# Fitting a Minibinder to the Surface of Cathepsin L

The surface this binder covers is a patch of beta strands bordered by loops and a helix, with aromatic and aliphatic side chains available for packing. It belongs to cathepsin L, a cysteine protease, from the sponge Geodia barretti.

Target sequence: MSGSVAVPTGDEKELQAAVASVGPVAVAVDGRNKAFRYYSSGVYDASRCSSSNIQHAMVVTGYGTFSGKDYWLVKNSWGSHWGMEGYILMSRNQYNQCGIATDASYPTL

Starting minibinder, 84 residues: MKLYDVILRVDGREYVGLAPLADPPNASNGELDSVAFRAASPDQRPPSVTVTFDPARLRPSDDDPETLIYEDGNVRLVFRPFRR

This is the structural model for those sequences.
């Protein structure tokens, strides 16, 4: 890997453009909430996570809208039995919820 | 809702995506409009495609009843339940 590109901090529109252009984008989120650990399905909407205290690395692989809720399709590292076959749908365009766009990057190679 | 591998074939080009959809898929509310499709070949750009989805055209594949096929004109969609 010869380098990386950082998405402008907190900018979910630029994160969306990056995912559309290159596919997988590395992110970090605030994953401390029990609701995150026990997530099973649906669009995750956590009103009490930090947008700046981010410690859990994941990969945004897609985005979309389901039943009027914008989501990021995010791959976790906790195995296929967690969440939706190892994925979580995280709220998108909700004020950088859980810091999804705070420290996003992708490789240039 | 359920994760699906979605394969889109349009105008001789094939694109793939992973998306949460209704079970069975029903994209009349624009659920496919936001799916980040990728070209099956790395040198192809993904299309900007809007699909007007008619659920009555959805039918199971002859080879695998869990795989659902949608065809309308020059657009073909294949929905396969995602499993890791």
């Amino acid at each position: 890997m010869s380098g990386s590109v950082a998405v402008p901090t907190g900018d979910e529109k630029e994160l969306q453009a990056a995912v559309a252009s290159v596919g997988p984008v590395a992110v970090a989120v605030d994953g401390r909430n029990k609701a995150f650990r026990y997530y099973s399905s649906g669009v995750y909407d956590a009103s009490r996570c930090s947008s700046s205290n981010i410690q859990h690395a994941m990969v945004v692989t897609g985005y979309g809208t389901f039943s009027g809720k914008d989501y990021w399709l995010v791959k976790n590292s906790w195995g296929s039995h967690w969440g939706m076959e190892g994925y979580i749908l995280m709220s998108r365009n909700q004020y950088n919820q859980c810091g999804i766009a705070t420290d996003a990057s992708y490789p240039t190679l | 809702m359920k994760l699906y591998d979605v394969i889109l074939r349009v105008d001789g080009r094939e694109y793939v995506g992973l998306a949460p959809l209704a079970d069975p898929p029903n994209a009349s509310n624009g659920e496919l409009d936001s799916v980040a499709f990728r070209a099956a070949s790395p040198d192809q750009r993904p299309p900007s495609v809007t699909v007007t989805f008619d659920p009555a055209r959805l039918r199971p594949s002859d080879d695998d009843p869990e795989t659902l096929i949608y065809e309308d004109g020059n657009v073909r969609l294949v929905f396969r339940p995602f499993r890791r």

All structures and binding outcomes here are computed predictions, not measurements.

At the start, binder residues M1, L3, L18, P20 and F82 cover a largely hydrophobic area that includes target Y71, L73, M84, Y87 and L89. Binder E31, S34 and A36 lie along the target strand running from Y63 to F66. Each trial makes one or more swaps in the binder, starting from the best design so far.

## Trial 1: L3->Y

The modeled complex suggests that L3->Y greatly loosens binding relative to the starting design. L3, on the binder's first strand, rests against target M84 and Y87. With tyrosine there, the binder cannot be placed reliably. The site may lack room for a large ring with a polar tip, and leucine stays.

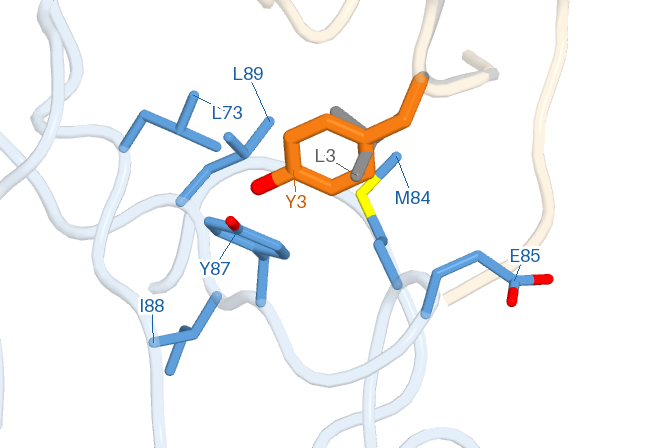
L3->Y overlaid on the earlier pose, with the old side chain gray, the new one orange, and target residues, including M84 and Y87, blue. Only one of the repeated predictions is pictured each time, with dashes for its possible hydrogen bonds; the text follows the consensus of the predictions, so the two can differ.

## Trial 2: A56->S

If we introduce A56->S, we see tighter predicted binding. This loop position makes no lasting contact with the target as either alanine or serine, so the contacts do not explain the gain. The swap is carried forward.

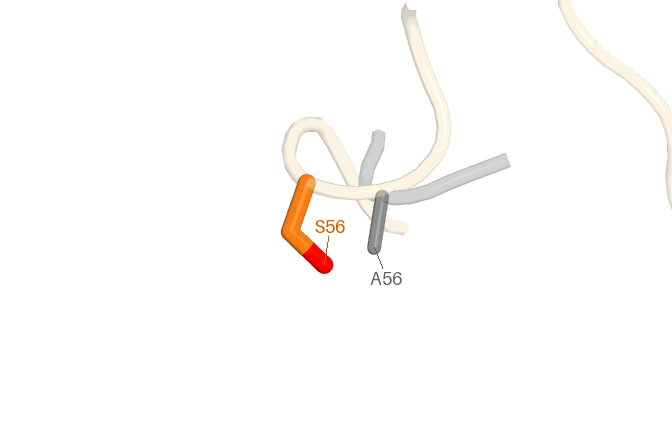
A56->S, with no target residue near enough to draw.

## Trial 3: D33->F

It would seem that D33->F leaves predicted affinity lower. Neither side chain at this third-strand position engages the target steadily, but the binder shifts and its E31 loses contact with target F66. The new ring apparently finds no partner in this pose, and the swap is dropped.

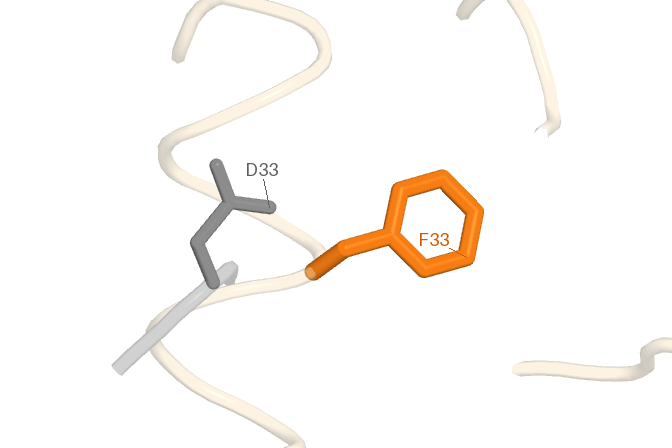
D33->F, with the old binder overlaid on the new pose and no target residue near enough to draw.

## Trial 4: L3->S/E31->D/R83->Y

The model suggests that L3->S/E31->D/R83->Y greatly loosens binding versus the best design so far. No dependable pose emerges. Serine removes the hydrophobic bulk that meets target M84 and Y87, aspartate shortens the side chain beside target F66, and tyrosine replaces an arginine that only grazes target E85. Any of these could contribute, and none is kept.

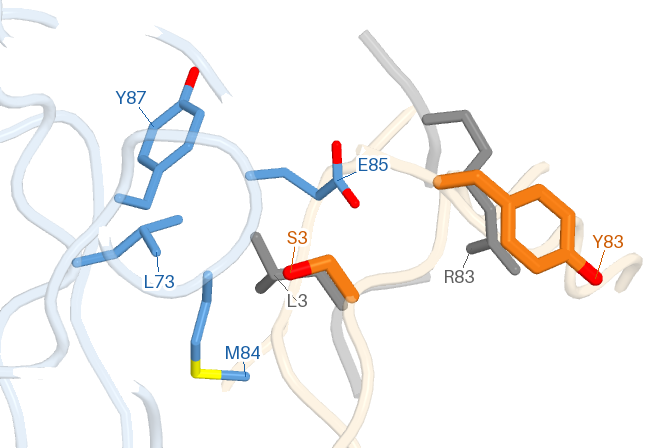
L3->S/R83->Y overlaid on the earlier pose, near target L73, M84, E85 and Y87.

## Trial 5: L18->F

If we introduce L18->F, we can expect looser binding. On the binder's second strand, both leucine and phenylalanine sit against target L73 and Y87. Since the partners are unchanged, shape is a plausible cause: a branched side chain may nest here better than a flat ring. Leucine is retained.

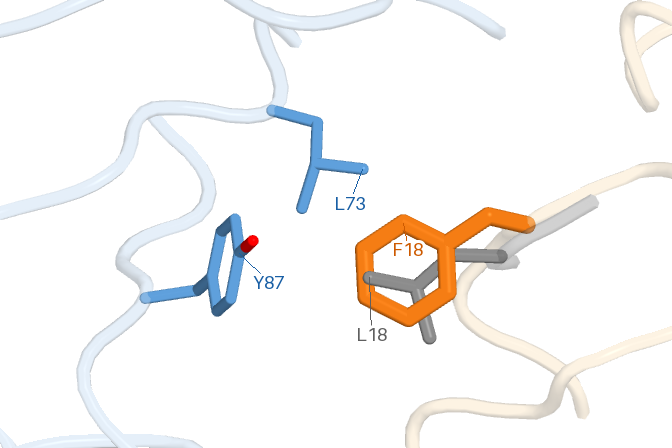
L18->F beside target L73 and Y87.

## Trial 6: L3->A/L21->T/E31->F

It would seem that L3->A/L21->T/E31->F leaves computed affinity far lower. Beforehand, binder L3 meets target M84 and Y87, while binder E31 leans on target F66 and binder L21 just brushes it. Afterward, the binder's placement is uncertain. Trimming L3 to a methyl group is a reasonable suspect, though this trial cannot isolate it. All three swaps are discarded.

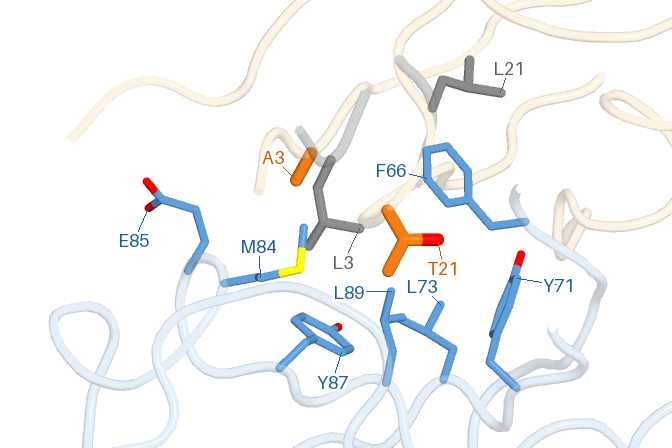
L3->A/L21->T overlaid on the earlier pose, near target residues including F66, M84 and Y87.

## Trial 7: L3->N

Modeling suggests that L3->N sharply loosens binding. Asparagine is close to leucine in size, yet the binder again has no well-defined pose. Its amide prefers water or hydrogen-bond partners, so the result implies that the site at target M84 and Y87 needs nonpolar character as well as suitable volume. L3 stays.

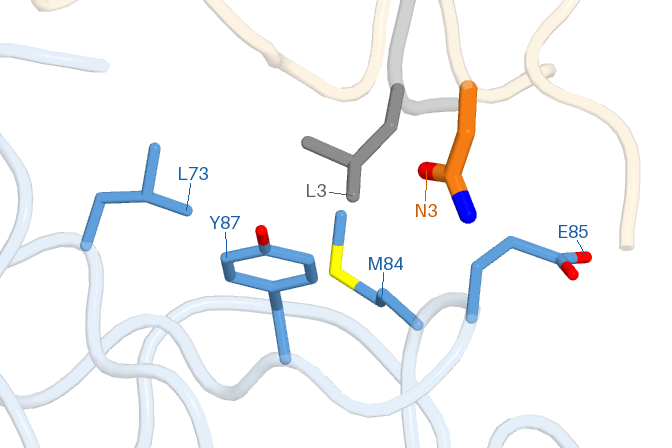
L3->N among target L73, M84, E85 and Y87.

## Trial 8: A22->P/E31->V/A36->L

If we introduce A22->P/E31->V/A36->L, we see much tighter predicted binding. In the best design so far, binder A36 has no steady contact. Leucine there reaches target V19, A20 and Y63, and its backbone hydrogen-bonds to that of Y63, as paired strands do.

In the binder's loops, P22 settles against target F66, which alanine only skims, while V31 gives up glutamate's contact with that ring. Binder P20 also gains target F66, and binder R84 gains target Y87. The credit cannot be divided among the swaps, and all three are carried forward.

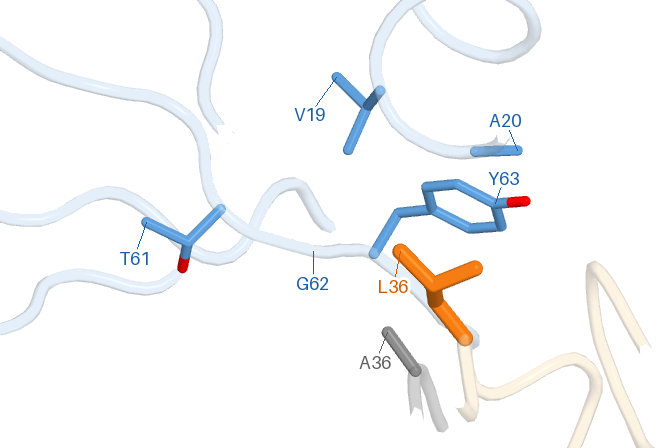
A36->L beside target V19, A20, T61, G62 and Y63.

## Trial 9: P20->F

It would seem that P20->F leaves predicted affinity much lower. The compact proline on the binder's second strand fits among target F66, Y71 and L89, whereas phenylalanine yields no trustworthy pose. Added bulk, or the loss of proline's backbone constraint, may disrupt that fit. Proline remains.

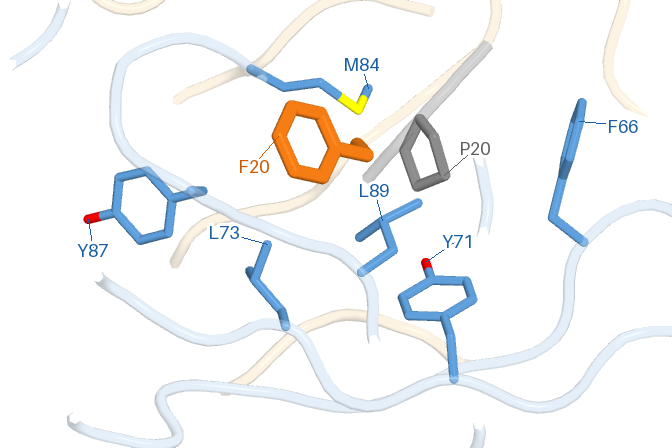
P20->F among target residues including F66, Y71 and L89.

## Trial 10: D33->F

The modeled complex suggests that D33->F tightens binding versus the best design so far. Binder D33 now lies against target T65 and shares a backbone hydrogen bond with it. Phenylalanine trades these for packing against target F66 and S67. Elsewhere, binder S48 gains target A20, while binder R84 leaves target Y87.

The swap is carried forward, although it is unfavorable in trial 3. The intervening swaps probably position this strand so that the ring has something to meet.

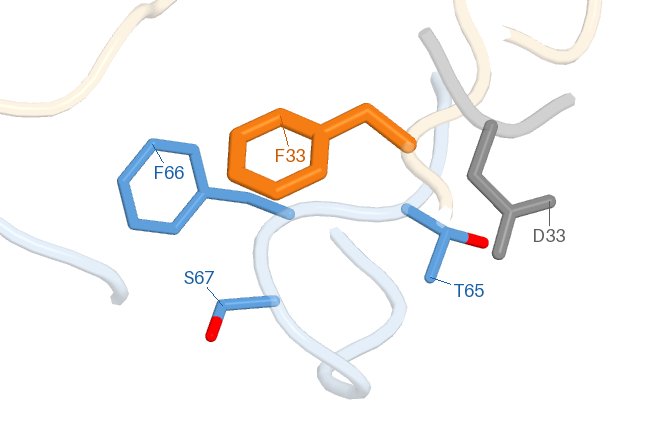
D33->F beside target T65, F66 and S67.

## Trial 11: L36->P

If we introduce L36->P, we can expect far looser binding. Proline still touches target Y63 but loses target A20 and the backbone hydrogen bond to Y63. Binder S34 also loses its hydrogen bonds to target T65, and binder S48 parts from target A20. Lacking a backbone NH, proline likely disrupts the strand pairing. The swap is rejected.

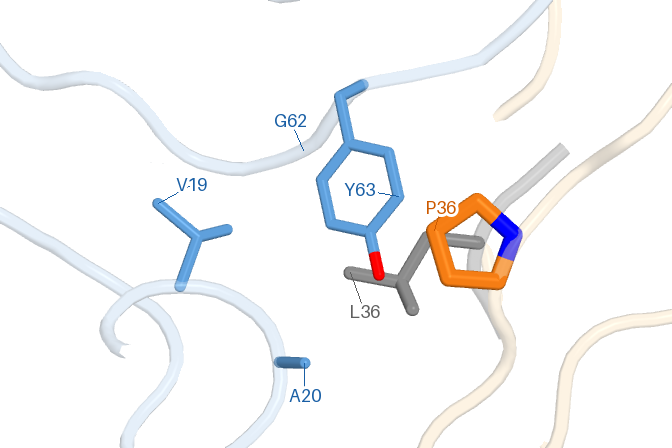
L36->P beside target V19, A20, G62 and Y63.

## Trial 12: L3->F/P22->I/S28->Q

It would seem that L3->F/P22->I/S28->Q leaves modeled affinity far lower. Binder F3 adds target L73 and L89 to leucine's partners, binder I22 keeps target F66, and loop position 28 still has no steady contact. Binder R84 loses target S80. Touching more residues need not mean fitting better: crowding at position 3 or a more flexible loop at 22 could be responsible. None is kept.

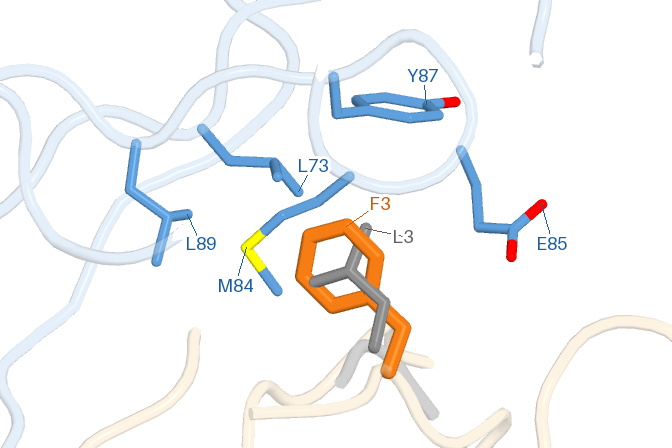
L3->F among target L73, M84, E85, Y87 and L89.

## Trial 13: L3->Y/L18->F/F82->I

The modeled complex suggests that L3->Y/L18->F/F82->I greatly loosens binding. Binder positions 3 and 82 both lose target Y87, although binder F18 still meets it and target L73. Binder R84 loses target S80 and its backbone hydrogen bond to target E85. The first two swaps are each unfavorable alone in earlier designs, so the cost of F82->I is unknown. The set is discarded.

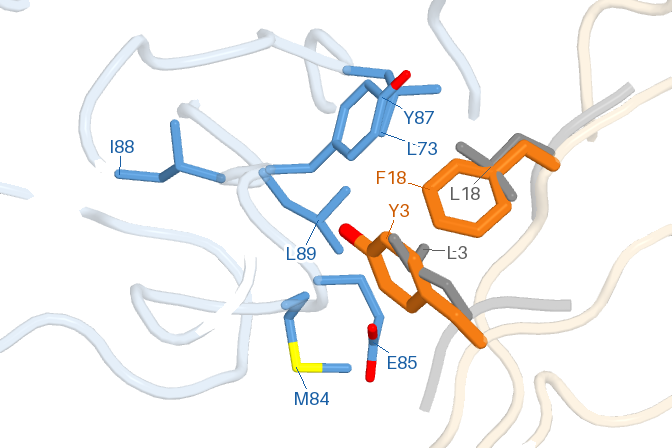
L3->Y/L18->F near target residues including L73, M84 and Y87.

## Trial 14: T50->V

If we introduce T50->V, predicted binding holds roughly steady. Replacing a hydroxyl with a methyl group on the binder's fourth strand turns a glancing contact with target Y63 into packing. That contact appears to add little, and threonine is retained.

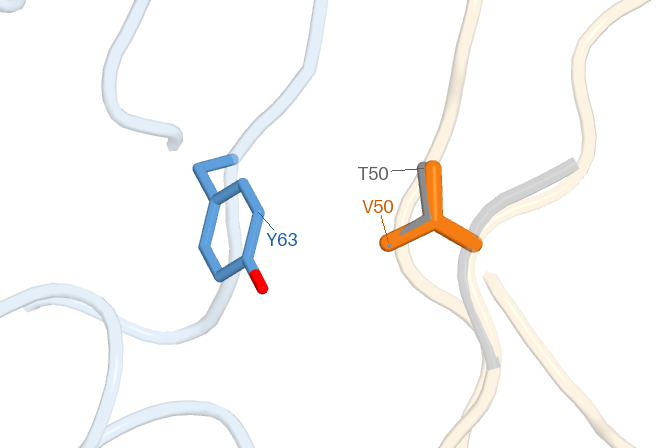
T50->V beside target Y63.

## Trial 15: L36->I

It would seem that L36->I leaves predicted affinity about where it was. Isoleucine preserves the packing against target A20 and Y63 and the backbone hydrogen bond, while also touching target G62. Either branching pattern apparently serves when the strand pairing survives. With no clear gain, leucine stays.

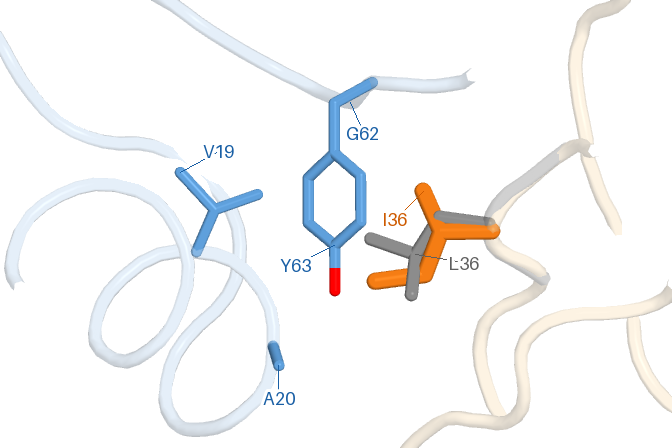
L36->I beside target V19, A20, G62 and Y63.

## Trial 16: R83->Q

The modeled complex suggests that R83->Q does not appreciably change binding. Both side chains, in the binder's terminal loop, only graze target E85, so the positive charge seems to contribute little despite the nearby acid. The swap is not adopted.

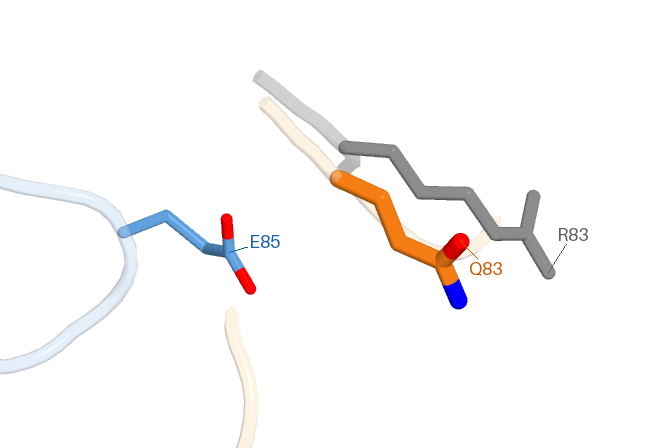
R83->Q near target E85.

## Trial 17: P20->L/L32->F/F33->W

If we introduce P20->L/L32->F/F33->W, we see much looser computed binding. Binder L20 keeps target F66 and L89 but trades Y71 for M84, while binder M1 loses target M84 and L89, suggesting that leucine displaces it. Binder F32 loses a faint contact with target T65, binder W33 retains target F66 and S67, and binder S48 stops packing against target A20. No single swap can be blamed, and all are dropped.

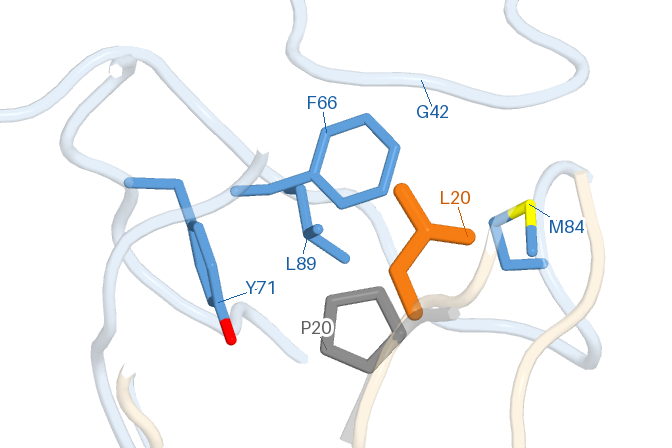
P20->L among target G42, F66, Y71, M84 and L89.

## Trial 18: F33->V

It would seem that F33->V leaves expected affinity about the same. Valine keeps target F66 but loses S67. Nearby, binder V31 gains target F66, and binder L32 forms a backbone hydrogen bond with target S67. Binder S34 exchanges its hydrogen bonds to target T65 for packing, and binder L36 loses target A20. These changes seem to balance, so an aromatic ring is probably optional here. Phenylalanine stays.

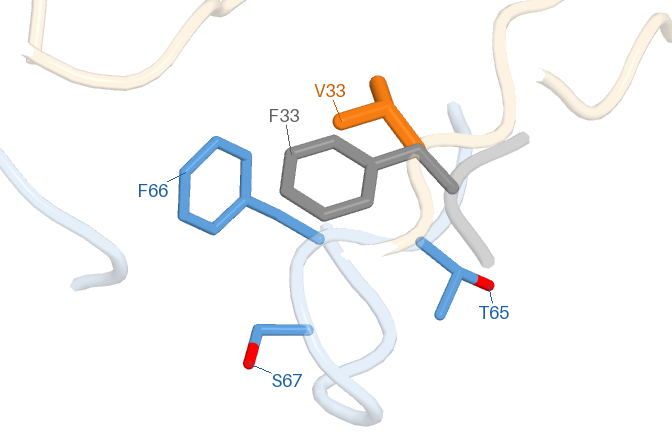
F33->V beside target T65, F66 and S67.

## The final design and what the target favors

The best design overall comes from trial 10 and carries A22->P/E31->V/D33->F/A36->L/A56->S. It is predicted to bind far more tightly than the starting design, with a confidently modeled interface.

Final sequence: MKLYDVILRVDGREYVGLAPLPDPPNASNGVLFSVLFRAASPDQRPPSVTVTFDPSRLRPSDDDPETLIYEDGNVRLVFRPFRR

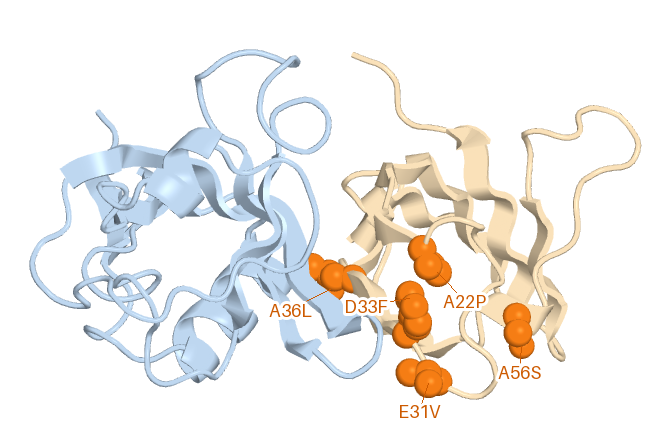
The final complex, with the target pale blue, the binder pale orange, and side chains that differ from the start as orange spheres.

The predictions favor closely fitting nonpolar side chains over the target's hydrophobic patch: leucine at binder positions 3 and 18 around target Y87, and proline at 20 among target F66, Y71 and L89. Binder M1 and F82 complete this cover, though neither is tested alone.

They also favor a third binder strand paired with the target's backbone, through binder S34 to target T65 and binder L36 to target Y63. Binder R38 and S48 add hydrogen bonds to the backbone of the target's helix. Position 36 suits leucine or isoleucine. Once P22, V31 and L36 are present, position 33 suits phenylalanine or valine against target F66.

The predictions argue against polar side chains at binder position 3, large rings at 3, 18 or 20, and proline at 36. Extra hydrophobic bulk appears useful only where the target has room for it and the backbone can bring it into place.